Student: A lysine, flanked by leucine and valine on a strand, stands out on our target, a DUF1805 domain-containing protein from unclassified Candidatus Omnitrophota.

The target sequence is: MVLEHKMLKVGSKTVEAICFKIGAKNLIAIRGRRGYVMCGYLDIKTADKFNEAAVIVSGVSTISGMIKGRVFNLSSEAKKLGIYKNQPIRDVLKIIA

The starting antibody Fv, numbered sequentially along each chain, is: VH: EVQLQQSGAELVKPGASVKLSCTASGFSDGIHQIHWVKQRPEKGLEWIGRINTLFDEIKYDPKFQDKATITADTSSNTAYLQLSSLTSEDTAVYYCAGEYNFYLAYWGQGTTLTVSS VL: DIQMTQSPASLSASVGETVTITCRASGNINNELAWYQQKQGKSPQLLVYNANNLADGVPSRFSGSGSGTQYSLKINSLQPEDFGSYYCQHSKDYPWTFGGGTKLEIK

The predicted pose of the binder on its target:
């Protein structure tokens, strides 16, 4: 399937995930109310410019792989939410949901 | 093609335990959320519980909390339902079902369990 | 726990008739409701999701409607293949309880 779109419950809240087969690699993102997690296509400088709470996970090819991953890099606004490098994405999703 | 293949029919004695399996294939992202459903003719469909391997969460209907144990092996894309202290009330068809966007979009063929002395 | 009250428990109708099956939730489920069809001897299959969206391959003679605590499944112009059982289920909170079911018999 070229585009996968999922709604995922995180406690009592919901996050929205996509996986799009854009080229040689998948474009993967999970968005919540307070921020988002994205694959390595994300430019952190752009996220900082727009004051967005953004988190990168590298080396993932599936939504489940992203959720089981760890923070590779993050924006300034994500740091303000208490998110940090190498933090499990499962915990990030609880913060941004 | 997405498929859920369940283990075969079981005939067991009261007091025993049984472990039913459900193996998923055709999922691009593997199996994550598998539900178990019991069906006796007079009671219709009863939700037993589900496992969510993305968050390591298991939920049960309270009436099955002491009867059922749900586990999964993500490396084999297999979910399990273990039923303990079997009685005639446990005689039923048991379905596994795959969740997609909060609905049971994929169903296994069912496993018939008969508890007979 | 949210309980689903489904009616009628059984229903007889002729080919070509229109029938309606209802489910009432004991609390607001905000359209987080599905309908399943189970033909005799077969597994259930998803028919309607999110209260009013038809699953892939479901004929347009089926429609879901409702909001809040009251939901309906309508089957227009019944066909012989529509014989079987129908169940609603909410997914608002755990446990995801089913309605008691409706057995649809074709005269």
């Amino acid at each position: 399937m070229v585009l996968e779109h999922k709604m995922l419950k995180v406690g009592s809240k919901t996050v929205e995930a996509i996986c799009f087969k854009i080229g040689a690699k998948n474009l993967i993102a999970i968005r919540g109310r307070r921020g988002y997690v994205m694959c390595g296509y994300l430019d952190i400088k752009t996220a900082d410019k727009f004051n967005e709470a953004a988190v990168i996970v590298s080396g993932v090819s599936t939504i489940s792989g992203m959720i089981k991953g760890r923070v590779f890099n993050l924006s300034s606004e994500a740091k303000k939410l208490g998110i940090y490098k190498n933090q499990p994405i499962r915990d990030v999703l609880k913060i941004i949901a | 093609e997405v498929q859920l293949q369940q283990s075969g029919a079981e005939l067991v004695k009261p007091g025993a335990s049984v472990k039913l399996s459900c193996t998923a294939s055709g999922f691009s992202d593997g199996i994550h959320q598998i539900h178990w459903v019991k069906q006796r003719p007079e009671k219709g469909l009863e939700w037993i519980g589900r496992i969510n391997t993305l968050f390591d969460e298991i939920k049960y209907d309270p009436k099955f909390q002491d009867k059922a144990t749900i586990t999964a092996d993500t490396s084999s894309n297999t979910a399990y339902l273990q039923l303990s202290s079997l009685t005639s009330e446990d005689t039923a068809v048991y379905y596994c079902a795959g969740e997609y966007n909060f609905y049971l979009a994929y169903w296994g063929q069912g496993t018939t369990l008969t508890v007979s002395s | 726990d949210i309980q689903m009250t489904q009616s009628p428990a059984s229903l007889s109708a002729s080919v070509g008739e229109t029938v309606t099956i209802t489910c009432r939730a004991s609390g607001n489920i905000n359209n987080e409701l599905a309908w399943y069809q189970q033909k005799q001897g077969k597994s259930p299959q998803l028919l309607v999701y999110n209260a009013n969206n038809l699953a892939d391959g479901v004929p347009s003679r089926f429609s879901g409607s409702g909001s809040g605590t009251q939901y309906s499944l309508k089957i227009n112009s019944l066909q012989p293949e529509d014989f079987g059982s129908y169940y609603c289920q909410h997914s608002k909170d755990y446990p995801w309880t089913f309605g008691g079911g409706t057995k649809l018999e074709i005269k």

Tutor: All structures and binding effects here are computed and would need experimental confirmation.

Student: Is VH H32S, in CDR-H1, tolerated without loss of affinity?

Tutor: No, predicted affinity drops. Neither this design nor the starting one settles into a reliable pose, so contacts cannot say why.

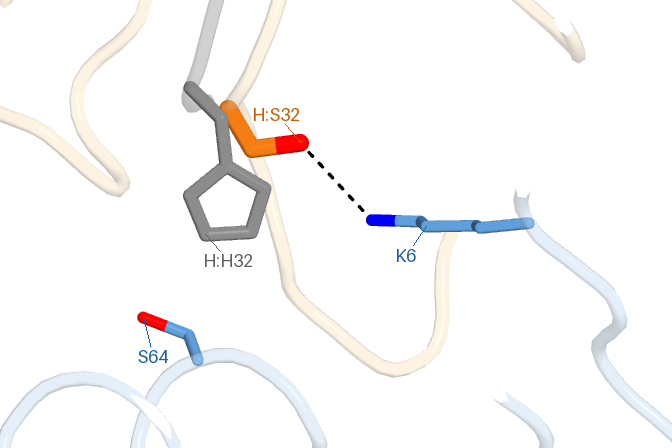
VH H32S with target K6 and S64, with the old side chain gray, the new one orange and target residues blue. The close-ups each come from a single predicted structure, whose polar contacts are dashed; the description keeps to bonds found in a majority of the models.

Student: Should neighboring VH I31L bind worse than the parent sequence?

Tutor: No, it should bind better, and it becomes the parent sequence. A credible pose emerges, although L31 makes no lasting contact with the target. The effect may be indirect, through loop shape.

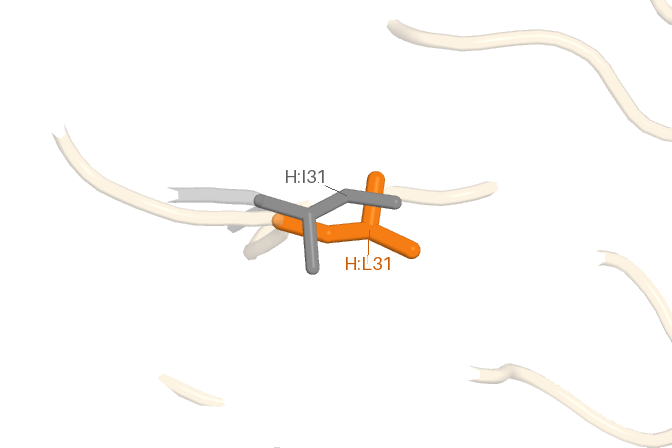
VH I31L, with no target residue close enough to draw.

Student: Is VH L54V, in CDR-H2, a neutral change?

Tutor: No, it is predicted to be very detrimental. Leucine rests against S64 and I67 on a target helix, whereas valine leaves the pose uncertain. Its shorter side chain probably fits that surface poorly.

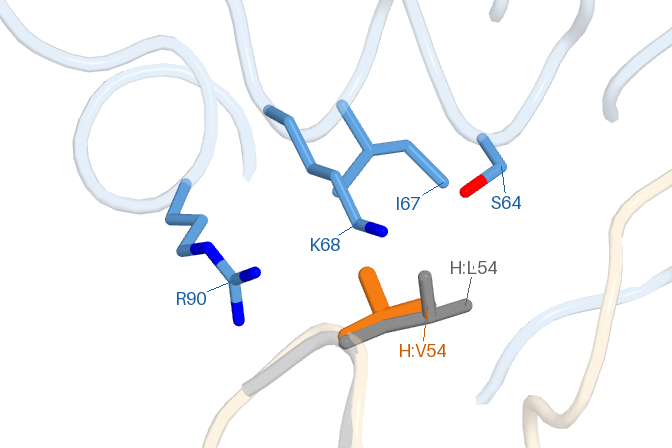
VH L54V with target S64, I67, K68 and R90.

Student: Should VH F55D go into affinity maturation?

Tutor: No, it seems to undermine predicted binding severely. F55 lies against target V10, I67, R90 and L93, and with aspartate no dependable pose remains. A small, charged group likely suits this largely hydrophobic patch badly.

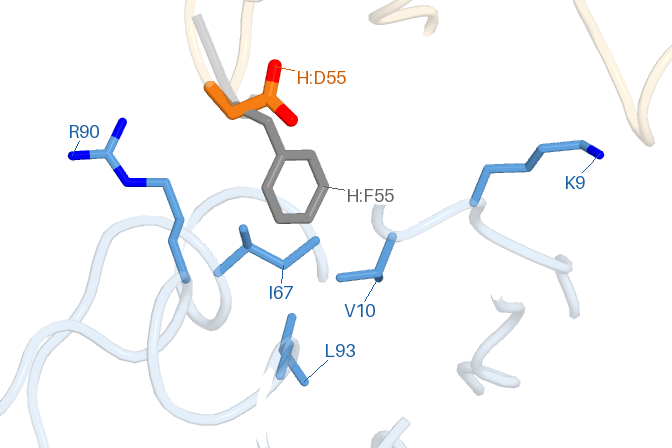
VH F55D laid onto the parent pose, with target V10, I67, R90 and L93.

Student: Is VH F55H bad news for binding?

Tutor: Yes, very bad news in the prediction, and the pose again dissolves. Histidine keeps a ring but is smaller and more polar, suggesting that the patch needs hydrophobic bulk.

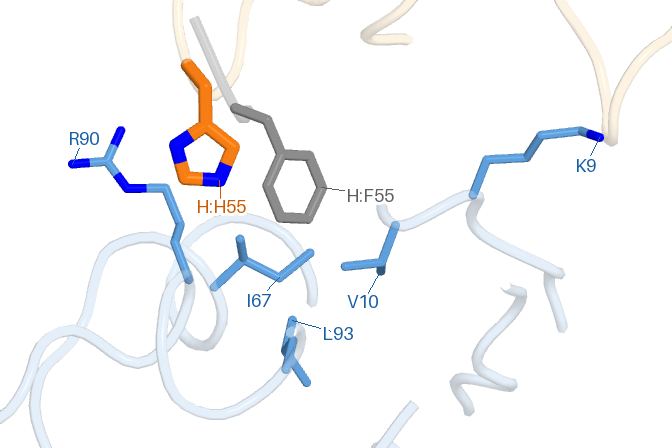
VH F55H laid onto the parent pose, with target V10, I67, R90 and L93.

Student: Is VH N52D, in the same loop, tolerated?

Tutor: Yes, and predicted affinity even improves greatly, making this the parent sequence. N52 has no persistent target contact, while D52 grazes target K9, so charge attraction may help. The gain comes even though VH D29 loses its salt bridge to target K6 and its packing on S64, and VH F55 slips off target R90.

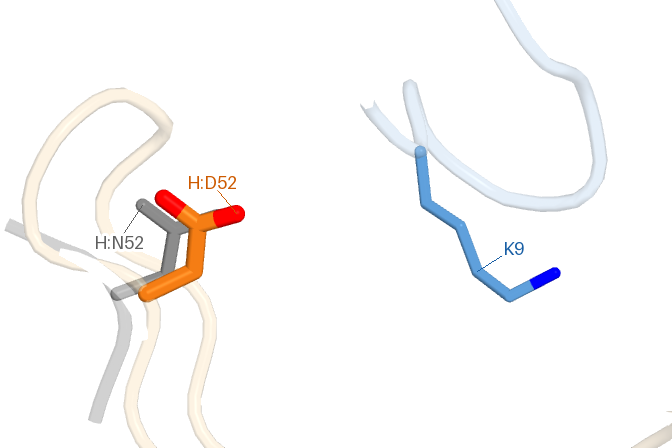
VH N52D with target K9.

Student: Should VH D56A bind worse than this parent?

Tutor: Yes, it is expected to bind far worse, with no trustworthy pose. D56 only brushes target R90, too little contact to explain such a loss.

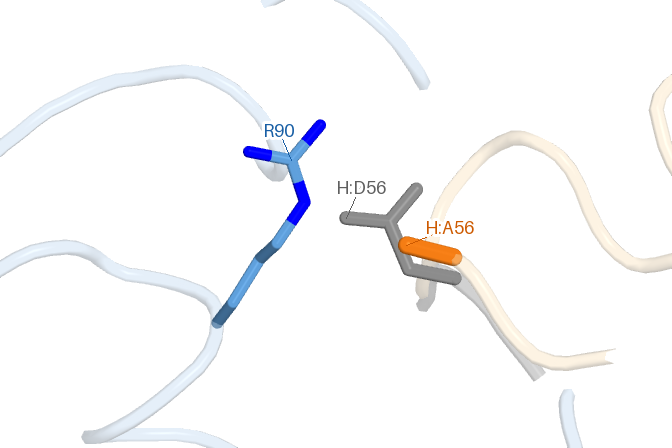
VH D56A with target R90.

Student: Back in CDR-H1, is VH D29Y neutral?

Tutor: No, the modelled effect is strongly detrimental. Despite the like charge of target E4 nearby, D29 packs against target T62 and hydrogen-bonds to T62 and S64, including the S64 backbone. Tyrosine gives no clear pose, perhaps because its bulky ring cannot reproduce those bonds.

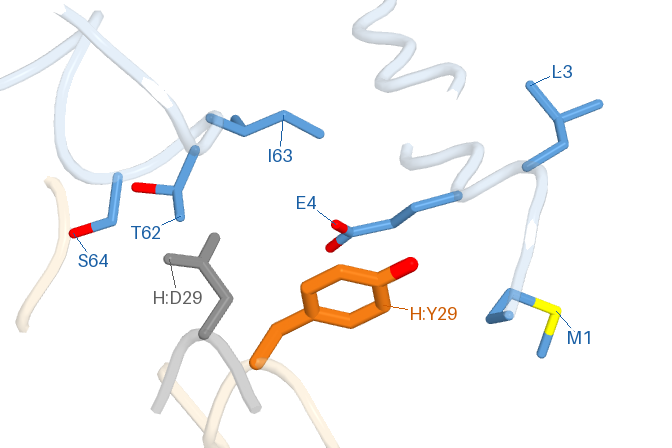
VH D29Y with target E4, T62, I63 and S64.

Student: Should VH D29H go forward?

Tutor: No, predicted binding suffers badly, and the pose is again unresolved. Histidine can form hydrogen bonds too, but this spot near the start of a target helix seems to prefer a compact carboxylate.

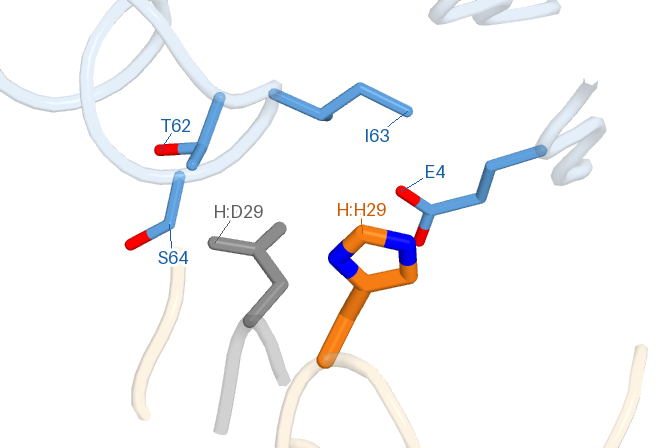
VH D29H with target E4, T62, I63 and S64.

Student: Is VL E32T, in CDR-L1, bad news?

Tutor: Yes, computed binding weakens. E32 just reaches target K9, while threonine holds no target contact. Losing a negative charge near that lysine plausibly outweighs the regained packing of VH D29 on target S64 and VH F55 on target R90.

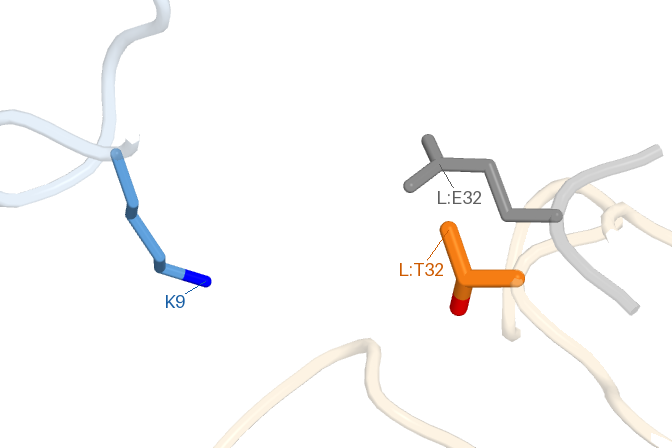
VL E32T with target K9.

Student: Is VL S91D, in CDR-L3, tolerated?

Tutor: No, predicted affinity falls. Serine and aspartate both merely skim target K9, and VH D29 gains packing on target S64, so the contacts leave the loss unexplained. Adding an acid near K9 does not automatically help.

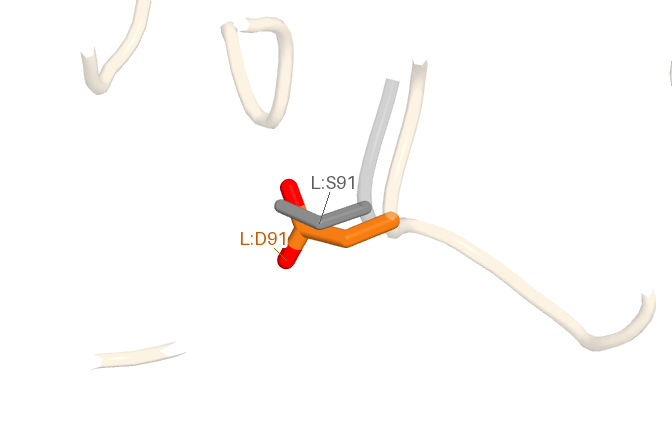
VL S91D, with no target residue close enough to draw.

Student: Should VH L54F bind worse than the parent?

Tutor: Yes, it should bind far worse. Phenylalanine keeps leucine's packing on target S64 and I67 and its backbone hydrogen bond to R90, and also reaches L8. Meanwhile, VH H32 loses its packing on target S64 as VH D29 gains some. With valine also disfavored, I infer that leucine's shape matters more than added bulk.

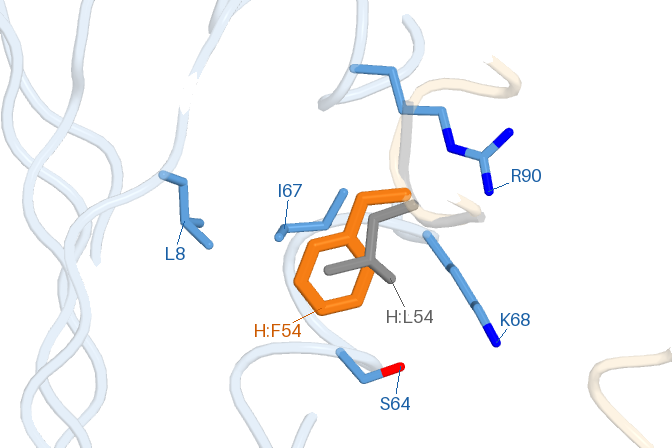
VH L54F with target L8, S64, I67, K68 and R90.

Student: Is VH F102I, in CDR-H3, neutral?

Tutor: No, it is predicted to be beneficial and becomes the parent sequence. Isoleucine keeps phenylalanine's packing along target M7, L8 and K9 but gives up T14. The smaller side chain may let the interface resettle: VH L54 and F55 gain packing on target K68 and R90, respectively, and VH D29 moves away from target E4. VH Y100 trades a hydrogen bond to the target H5 backbone for one to E4, while VH N101 stops packing on target M7.

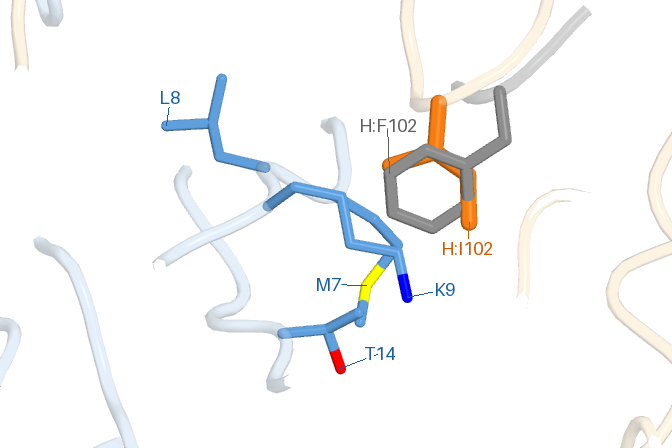
VH F102I with target M7, L8, K9 and T14.

Student: Should VH N101V enter the maturation round?

Tutor: No, it seems to weaken modelled binding sharply. N101 lies against target K6 and hydrogen-bonds to the M7 backbone. Valine only packs on M7, and the missing bond probably unsettles the interface. VH Y100 loses target E4 and K6, and VL K92 loses its backbone bond to target K9. VH D29 regains its salt bridge to target K6 but again approaches E4.

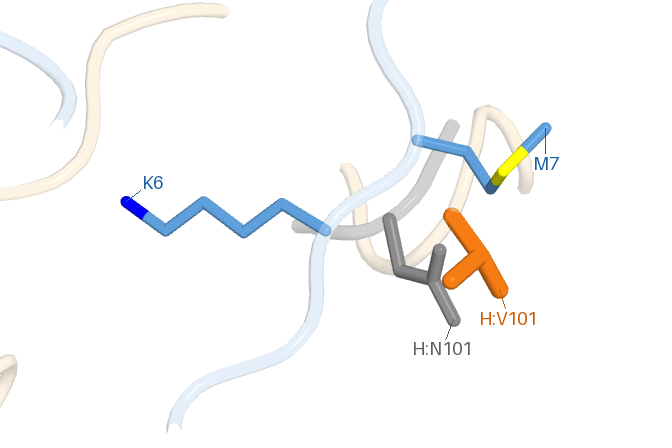
VH N101V with target K6 and M7.

Student: Is VH D56Y bad news?

Tutor: No, neither good nor bad in the prediction, so the parent stays. D56 has no stable target contact in this parent, and tyrosine leans on target R90 without evident benefit. Negative charge looks dispensable here, so it is a doubtful explanation for the alanine result.

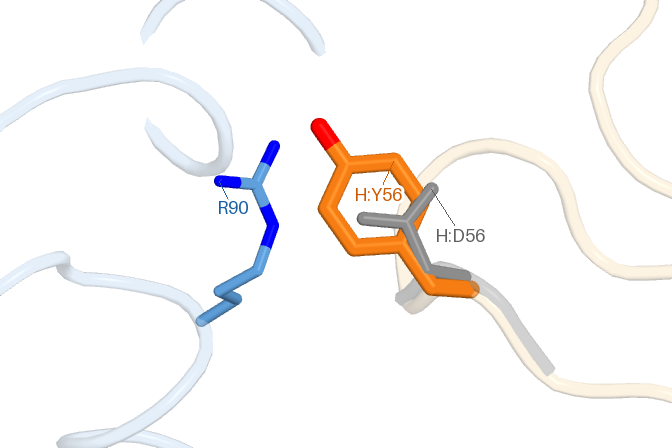
VH D56Y with target R90.

Student: Is VH R50K, in CDR-H2, tolerated?

Tutor: No, some predicted affinity is lost, although VH D56 gains a salt bridge to target R90. Arginine and lysine both make only glancing contact with target K9, so the cause is unclear.

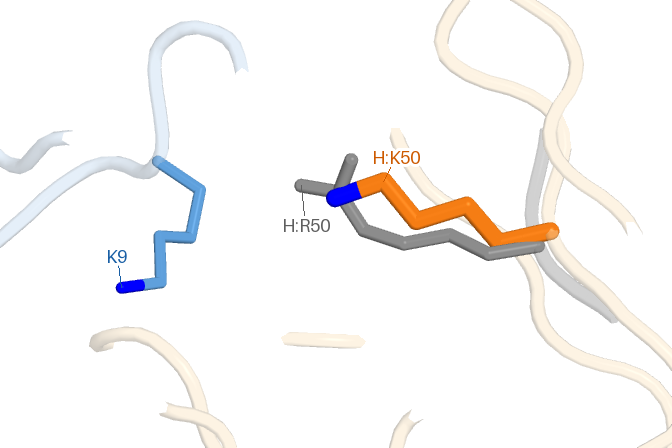
VH R50K with target K9.

Student: Which design comes out best overall?

Tutor: The one combining VH I31L, N52D and F102I, which has a confidently modelled interface and is predicted to bind far better than the start.

Its sequence is: VH: EVQLQQSGAELVKPGASVKLSCTASGFSDGLHQIHWVKQRPEKGLEWIGRIDTLFDEIKYDPKFQDKATITADTSSNTAYLQLSSLTSEDTAVYYCAGEYNIYLAYWGQGTTLTVSS VL: DIQMTQSPASLSASVGETVTITCRASGNINNELAWYQQKQGKSPQLLVYNANNLADGVPSRFSGSGSGTQYSLKINSLQPEDFGSYYCQHSKDYPWTFGGGTKLEIK

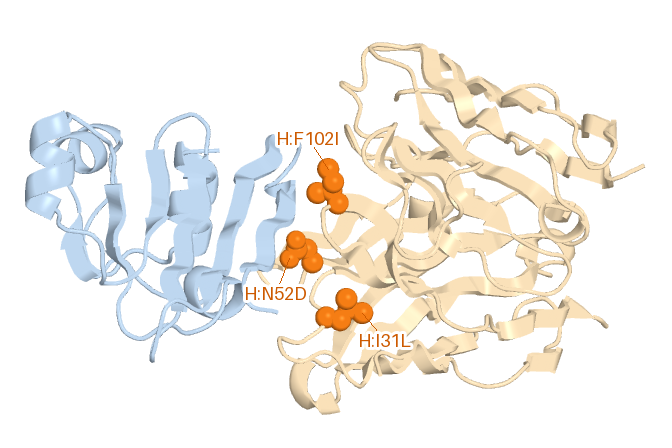
The final complex, with the target pale blue, the binder pale orange and the mutated side chains as orange spheres.

Student: What does this target want from a binder?

Tutor: On the target's helices, the predictions favor leucine at VH 54 against S64, I67 and K68, and phenylalanine at VH 55 against I67, R90, L93 and nearby V10. They also favor aspartate at VH 29, bonding to target T62 and S64, and histidine at VH 32, against S64.

Along the target strand, they favor asparagine at VH 101 for the M7 backbone and isoleucine at VH 102 over M7 to K9, with VH Y100 bonding to E4. Around target K9, they prefer acids at VH 52 and VL 32, the latter forming a salt bridge. VL W96 packs on that lysine and the backbones of VL S91 and K92 bond to it, while VL D93 bonds to target S12.

The predictions argue against resizing VH 54, polar residues at VH 55, rings at VH 29 and valine at VH 101. For less clear reasons, they also disfavor alanine at VH 56, lysine at VH 50 and aspartate at VL 91.